An antibody Fv against a DUF1858 domain-containing protein from Magnetococcales

The surface that the binder covered on this Magnetococcales protein had two parts: a lysine-rich stretch near the N-terminus, and an adjoining, largely hydrophobic patch formed by several helices. All structures and binding effects described here were computed with a model, and none was measured.

Target sequence: MSDKPKQKSVSQLMEAYPGLEEALAKRGIECASCLASQVDTLGDVVRMYNIDAAGLLQEVEGLSAEEAGLPG

Starting Fv: VH: QVQLVQSGAEVKKPGASVKLSCKASGFTKTLPEDSWVRQAPGQGLEWMGEIIPATGTTNYAQKFQGRVTITADTSTSTAYMELSSLRSEDTAVYYCARTEETLAEILYGRNPGYFASWGQGTLVTVSS VL: DIQMTQSPSSLSASVGDKVTITCHASQGIDDDLAWYQQKPGKAPKPLIYAASSLESGVPSRFSGGGSGADYTLTISSLQPEDFATYYCQQNYDNPVTFGQGTKVEIK

Modelled complex:
């Protein structure tokens, strides 16, 4: 998952998705204190901090993991 | 469906620059990426570079680094590609093409990065 | 750069024939492989994405297969409207690259 060459950083995603920064902050992840947000992927952050991926996606996009095509 | 409409054909002399536009309309997924792909007469497809309009992030093929500039104006949903120092070898049809992905696709690494939408193409002829 | 090599470069076939086009990547590309159809004077049209997923509106006679570095496009029963040039494309790593194309002619 995190080994693919073309991946977007958390910093890039927060520019594109309103509310992602706030949703991460609710889970104890603050962009202002996180230098790694410019290099880490969202998948890395979710894994590193044991975030409920389905819950995060629902909050930001209003989607469930099933509707978004979870990995098999 | 997203529709991509490009600016019209151009005739240029060697050494000049050209700036093409690509206006997007219609329904879109959440995070578009716009690419420019060219095709010389009778030849295959050649990727030139891309932009994420929401962030302004660009990536260019090394062959075009220093000659190509890709920009976007999100207020008009328009991407631009400027190619400088034109040569006869730059004679081609230039396409804009768009990929889109959702946050879930990004998170789970499932976005294939394919061009679901293409503009109609713009012929640029470089001749003396 | 990931080089994409299609085979054959051209072929002639009859209506109703099964046609298979192959695409070899110079390294594994983890199914980040798409197929496009292009007719003269027109923009490419997506057929297959993610190696095997059929784009909406594309006839079911088109299918994609393969994995790793080797992929195929199959047309199960060639139709007159399938006369075109076909391209594979990887987007596993920059730069995005295409195969050189396969021209399919109907006898």
């Amino acid at each position: 998952m995190s080994d693919k060459p073309k991946q977007k950083s958390v910093s890039q995603l927060m520019e594109a998705y309103p509310g992602l920064e706030e949703a991460l902050a609710k889970r104890g992840i603050e962009c202002a204190s996180c230098l790694a947000s410019q290099v880490d992927t969202l998948g890395d952050v979710v894994r590193m901090y044991n975030i409920d991926a389905a819950g995060l996606l629902q909050e930001v996009e209003g989607l469930s993991a099933e509707e978004a095509g979870l990995p098999g | 469906q997203v529709q991509l409409v490009q600016s019209g054909a151009e005739v240029k002399k060697p050494g000049a620059s050209v700036k093409l536009s690509c206006k997007a309309s219609g329904f879109t997924k959440t995070l578009p990426e716009d690419s420019w792909v060219r095709q010389a007469p009778g030849q295959g497809l050649e990727w030139m570079g891309e932009i994420i309009p929401a962030t302004g992030t660009t990536n260019y093929a090394q062959k075009f680094q220093g000659r190509v500039t890709i920009t976007a104006d999100t207020s008009t949903s328009t991407a631009y590609m400027e190619l400088s120092s034109l040569r006869s070898e730059d004679t081609a049809v230039y396409y804009c093409a768009r990929t889109e992905e959702t946050l879930a696709e990004i998170l789970y690494g499932r976005n294939p990065g394919y061009f679901a939408s293409w503009g109609q193409g713009t012929l640029v002829t470089v001749s003396s | 750069d990931i080089q994409m090599t299609q085979s054959p470069s051209s072929l002639s076939a009859s209506v109703g024939d099964k046609v298979t086009i192959t695409c070899h990547a110079s390294q594994g590309i983890d199914d980040d492989l798409a197929w496009y159809q292009q007719k003269p004077g027109k923009a490419p049209k997506p057929l297959i994405y993610a190696a095997s997923s059929l784009e909406s509106g594309v006839p079911s006679r088109f299918s994609g297969g393969g994995s790793g570095a080797d992929y195929t496009l199959t047309i199960s029963s060639l139709q007159p409207e399938d006369f075109a040039t076909y391209y594979c494309q990887q987007n596993y790593d920059n730069p995005v690259t295409f195969g050189q194309g396969t021209k399919v002619e109907i006898k």

Numbering runs sequentially along each chain. Binder residues are marked VH or VL, and unmarked residues belong to the target. At the start, acidic side chains from both antibody chains paired with Lys4, Lys6 and Lys8, while CDR-H3 lay across the helices. Each mutant was made from the current lead, the best design up to that point, and compared with it.

The first mutant changed VH leucine 31 to tryptophan and alanine 54 to valine, and VL asparagine 91 to glutamine and valine 96 to glutamate. Bearing these substitutions, the binder was predicted to bind with about the same strength. VH Trp31 traded Tyr17 for Gln12 and Leu13, and VH Val54 stayed on Ala16. At Lys6, VL Glu96 added a salt bridge while VL Gln91 gave up a hydrogen bond, so gains and losses may have cancelled. The starting design remained the lead.

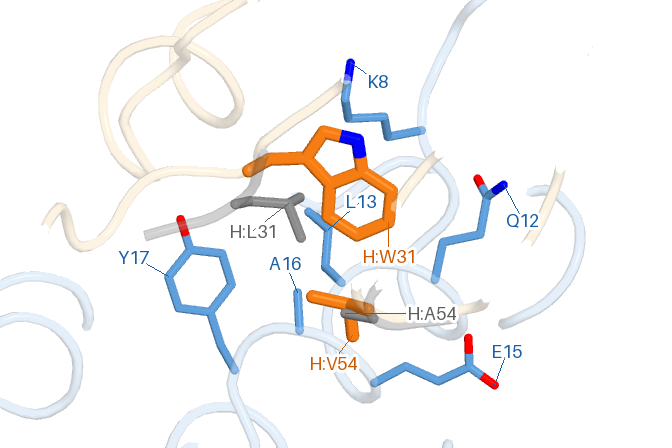
VH leucine 31 to tryptophan and alanine 54 to valine near Lys8, Leu13 and Ala16, with old side chains in gray, new ones in orange and target residues in blue. Throughout, dashed lines are the polar contacts of just the one model drawn; the text follows the consensus of the predictions, so the two can differ.

In terms of predicted binding, changing VH glutamate 101 to phenylalanine, VH tyrosine 108 to valine and VL aspartate 93 to valine was neither a gain nor a loss. VH Phe101 rested against Lys8 in place of a salt bridge, VH Val108 lost Leu57 and only grazed Leu70, and VL Val93 still met Pro5. The contacts did not explain this tolerance, and the mutations were dropped.

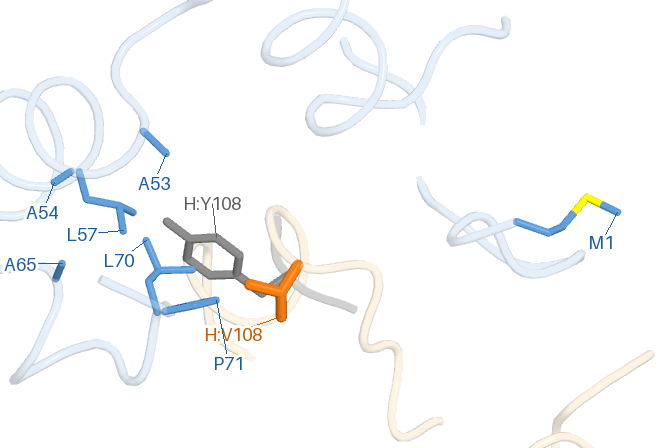
VH tyrosine 108 to valine near Ala53, Leu57 and Leu70.

What VH isoleucine 52 to leucine, VL asparagine 91 to glutamate and VL tyrosine 92 to tryptophan did together was boost predicted binding. In CDR-L3, VL Glu91 replaced a hydrogen bond to Lys6 with a salt bridge to Lys4. VL Trp92 spread over Asp3, Lys4 and Pro5, where tyrosine had covered only the proline, and bonded backbone to backbone with Lys6. VH Leu52 stayed against Lys8. A broader hold on the N-terminal stretch plausibly helped, and this mutant became the lead.

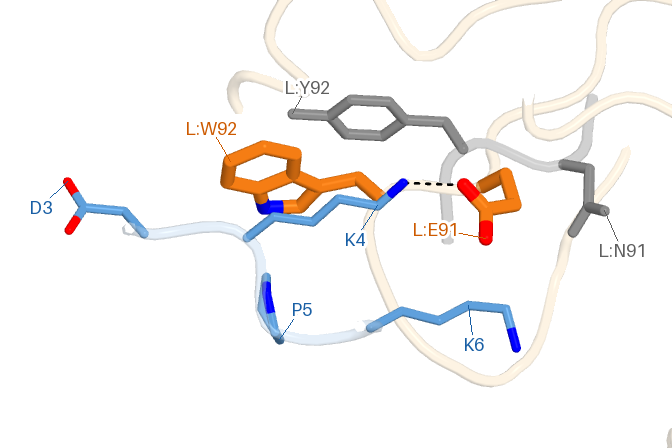
VL tyrosine 92 to tryptophan and asparagine 91 to glutamate beside Asp3, Lys4, Pro5 and Lys6.

For the mutant with VH leucine 52 to glutamine, leucine 103 to valine and alanine 104 to leucine, plus VL aspartate 32 to glutamine, the modelled interface bound far worse. No reliable complex emerged. In the lead, VH Leu103 reached Tyr17, Leu57 and Val60, with VH Ala104 close against Leu57, so shortening one and enlarging the other may have spoiled the fit. The mutant also removed the charge that VL Asp32 offered Lys4.

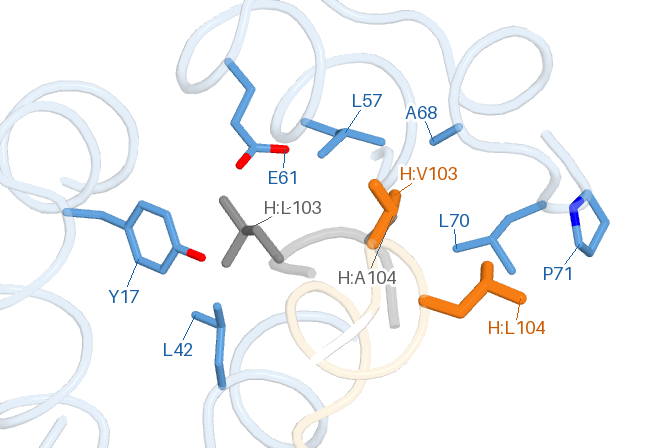
VH leucine 103 to valine and alanine 104 to leucine, laid onto the earlier design's pose near Tyr17, Leu57 and Glu61.

Bearing VH leucine 52 to glycine, VH tyrosine 108 to serine and VL tryptophan 92 to tyrosine, the binder was expected to bind less strongly. Each side chain was smaller. VH Gly52 left Lys8, VH Ser108 lost Ala53, Leu70 and a hydrogen bond to the Ala54 backbone, and VL Tyr92 lost Asp3 and the backbone bond with Lys6. Thinner packing was the likely cost, and the lead was kept.

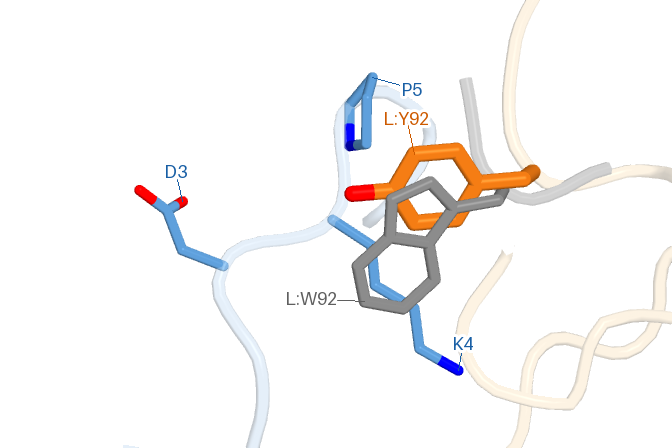
VL tryptophan 92 to tyrosine beside Asp3, Lys4 and Pro5.

VL glutamate 91 to arginine, alone, was neither a gain nor a loss in computed binding. The salt bridge to Lys4 gave way to a backbone hydrogen bond, and a positive charge now sat near Lys4, Lys6 and Lys8. That salt bridge was apparently dispensable, perhaps because either residue could lie against Lys6. The lead retained glutamate.

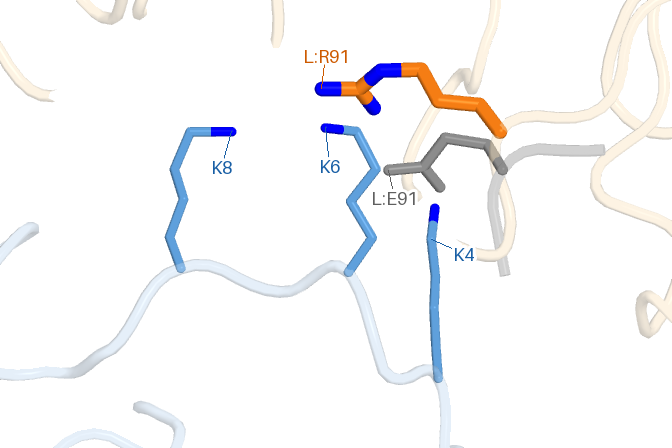
VL glutamate 91 to arginine among Lys4, Lys6 and Lys8.

What VH glutamate 105 to glutamine did was leave predicted binding essentially as it was. The glutamate had no stable partner and the glutamine only brushed Leu70, so the charge seemed to matter little. The lead was unchanged.

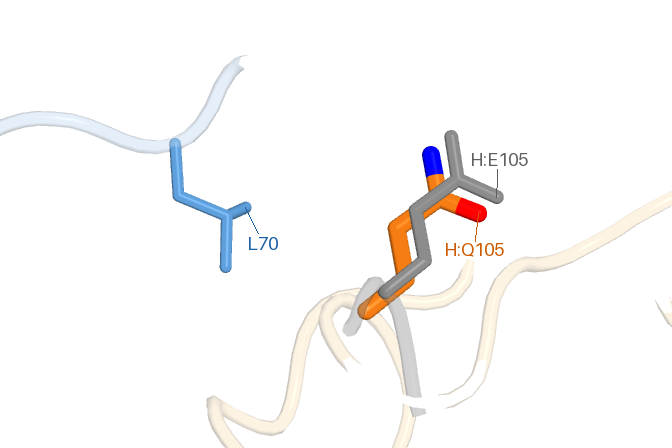
VH glutamate 105 to glutamine near Leu70.

For the mutant combining VH threonine 55 to valine, threonine 57 to serine and glutamate 105 to glutamine with VL glutamate 91 to arginine, the modelled interface bound better. In CDR-H2, VH Val55, with a methyl in place of a hydroxyl, added Ala16 to its contacts with Gln12 and Glu15. VH Ser57 hydrogen-bonded to Gln12, which threonine had scarcely reached. Because the other two mutations had been neutral singly, this pair was the likelier source of the gain. All four entered the lead.

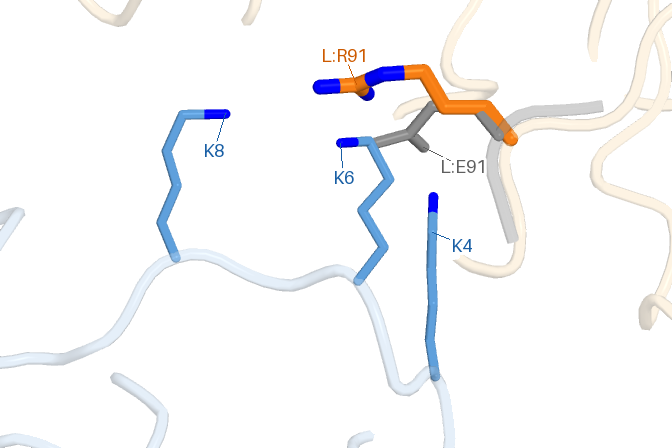
VL glutamate 91 to arginine beside Lys4, Lys6 and Lys8.

Bearing VH threonine 99 to leucine, arginine 110 to lysine and asparagine 111 to glycine, with VL aspartate 31 to asparagine, the binder was predicted to bind more strongly. Only VH Lys110 made a steady contact, with Pro71, although VH Leu107 now also reached Met1. These small differences did not clearly account for the gain. All four mutations were carried forward.

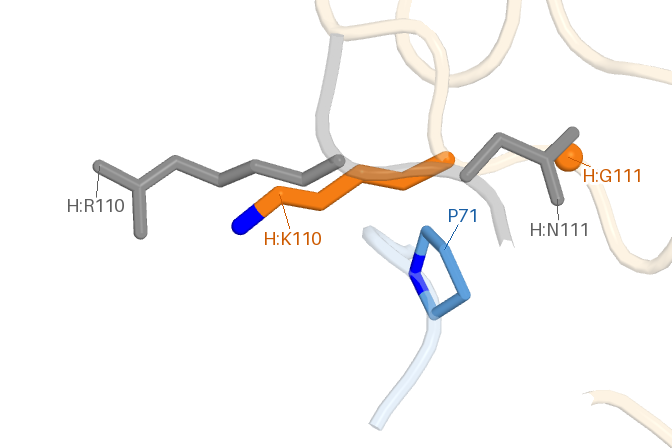
VH arginine 110 to lysine and asparagine 111 to glycine near Pro71.

In terms of predicted binding, changing VH leucine 52 to tyrosine, valine 55 to isoleucine, leucine 103 to isoleucine and alanine 104 to leucine was a large step backward. The model could not place the binder with confidence. Once again a beta-branched residue at VH 103 accompanied a bulkier one at VH 104, suggesting that the patch around Leu13, Leu42 and Leu57 demanded shape as well as hydrophobicity. The CDR-H2 mutations could also have contributed.

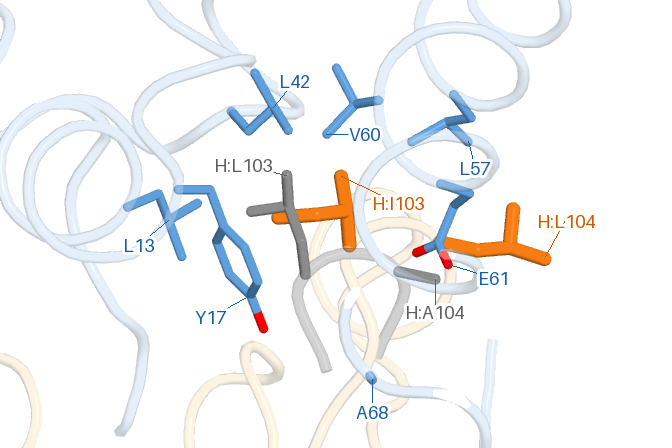
VH leucine 103 to isoleucine and alanine 104 to leucine near Leu13, Tyr17, Leu42 and Leu57.

What VH alanine 116 to proline did was boost computed binding. Neither residue, at the base of CDR-H3, held a contact with the target. Elsewhere, VH Leu103 gained a backbone hydrogen bond to Tyr17 and VH Val55 settled against Ala16. Proline restricts the backbone and may have steadied the loop. This mutant became the lead.

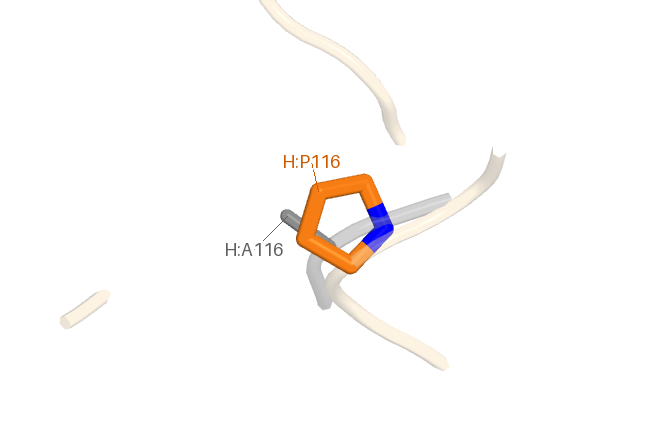
VH alanine 116 to proline, with no target residue close enough to be drawn.

For the mutant with VH valine 55 to threonine, VH threonine 102 to serine and VL tryptophan 92 to tyrosine, the modelled interface bound far worse. VH Thr55 lost Ala16, VH Ser102 lost Leu63 and the hydrogen bond to the Ala68 backbone, and VL Tyr92 kept only Lys4. The salt bridge from VH Glu50 to Lys6 also disappeared, though VL Asp32 formed one. Modest mutations seemed to have loosened several regions at once.

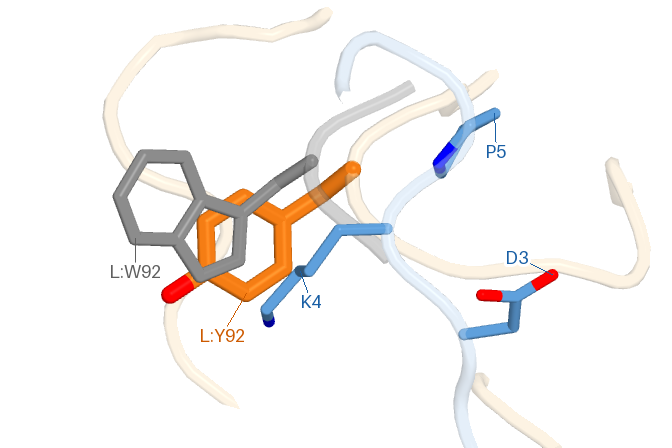
VL tryptophan 92 to tyrosine near Asp3, Lys4 and Pro5.

Bearing only VH leucine 107 to methionine, the binder was predicted to bind much less strongly. Methionine kept Leu42, Val46 and Leu57 and gained a backbone bond with Gly43, but lost Met1 and Ala53. Nearby, VH Thr102 let go of Ala68 and VH Leu103 lost its hydrogen bond to Tyr17. Leucine's particular size and branching probably seated the whole loop, and it was retained.

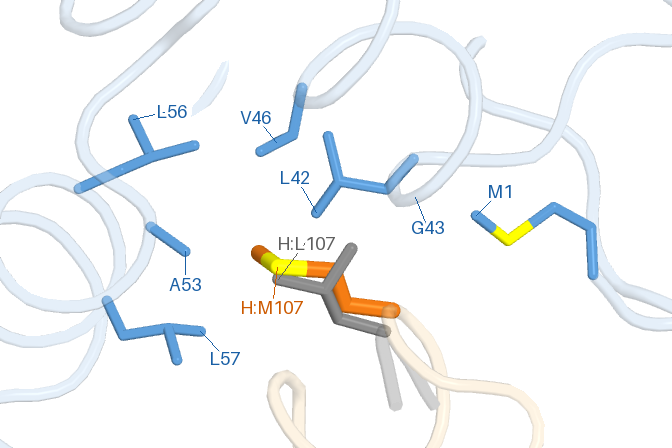
VH leucine 107 to methionine among Leu42, Val46, Ala53 and Leu57.

In terms of expected binding, VH threonine 102 to phenylalanine, leucine 107 to tyrosine and tyrosine 108 to valine, with VL aspartate 93 to glutamate, marked a large step backward. VH Phe102 lost the bond to Ala68, VH Tyr107 exchanged Met1 for Gly43, and VH Val108 kept only Leu70. A new salt bridge from VL Glu93 to Lys4 evidently could not offset the disturbed CDR-H3.

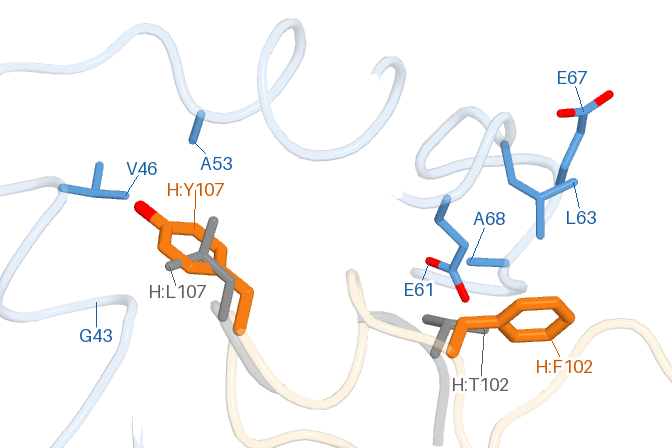
VH leucine 107 to tyrosine and threonine 102 to phenylalanine near Val46, Ala53, Leu63 and Ala68.

What VH threonine 102 to valine, alanine 104 to threonine and tyrosine 108 to methionine did was sharply reduce predicted binding. No dependable pose was found, so any explanation rested on the lead. Valine lacked a hydroxyl to offer the Ala68 backbone, threonine added bulk beside Leu57 and Leu70, and methionine removed a ring that had spanned Met1, Ala53 and both leucines.

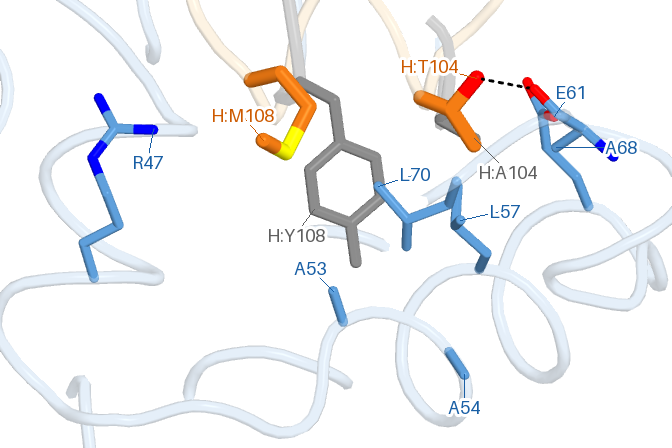
VH tyrosine 108 to methionine and alanine 104 to threonine near Ala53, Leu57 and Leu70.

For the mutant with VH threonine 102 to serine, leucine 107 to valine and tyrosine 108 to asparagine, plus VL aspartate 32 to tyrosine, the modelled interface bound far worse. VH Ser102 had no stable contact, VH Val107 reached only Leu42 and Val46, and VH Asn108 merely grazed Leu70. VL Tyr32 forfeited the salt bridge to Lys4. Both parts of the surface were less well covered, which probably explained the drop.

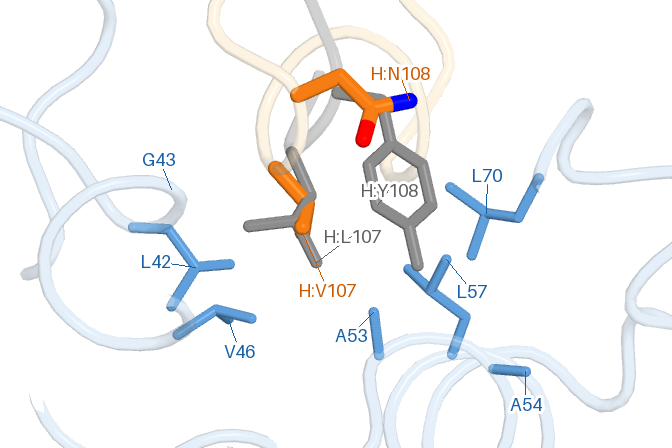
VH leucine 107 to valine and tyrosine 108 to asparagine near Leu42, Val46, Leu57 and Leu70.

The best design overall was the lead that had acquired VH Pro116. It had a confidently modelled interface and was predicted to bind far better than the starting Fv.

Final Fv: VH: QVQLVQSGAEVKKPGASVKLSCKASGFTKTLPEDSWVRQAPGQGLEWMGEILPAVGSTNYAQKFQGRVTITADTSTSTAYMELSSLRSEDTAVYYCARLEETLAQILYGKGPGYFPSWGQGTLVTVSS VL: DIQMTQSPSSLSASVGDKVTITCHASQGIDNDLAWYQQKPGKAPKPLIYAASSLESGVPSRFSGGGSGADYTLTISSLQPEDFATYYCQQRWDNPVTFGQGTKVEIK

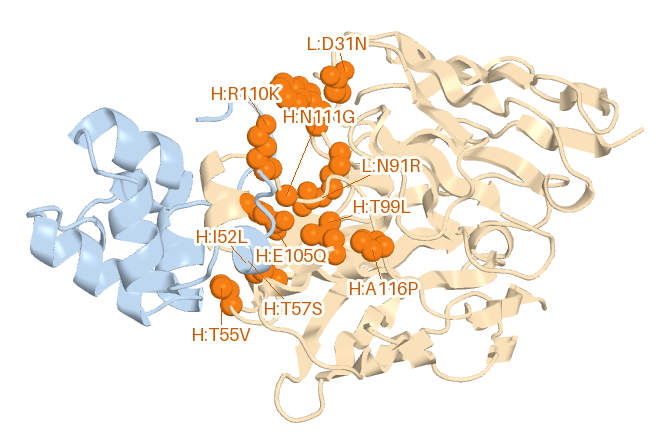
The whole final complex, with the target in pale blue, the binder in pale orange and side chains that differ from the start as orange spheres.

On the helical patch, the predictions favored a closely fitted CDR-H3: leucines at VH 103 and 107, a small alanine at VH 104, and threonine at VH 102 to bond with the Ala68 backbone. Tyrosine at VH 108 covered the edge, although valine had been tolerated in one early mutant. Proline at VH 116 helped without touching the target, and CDR-H2 did well with leucine at VH 52, valine at VH 55 and serine at VH 57.

Along the N-terminal stretch, the favored design placed VL Trp92 over Asp3, Lys4 and Pro5. It paired VL Asp32 with Lys4, VH Glu50 with Lys6, and VH Glu33 and Glu101 with Lys8, though not every salt bridge mattered and VL 91 accepted either charge. The predictions argued most directly against replacing VH Leu107, even with another hydrophobic residue. On the evidence of combined mutants, they also disfavored beta-branching at VH 103, added bulk at VH 104, replacing VH Thr102, and shrinking VL Trp92.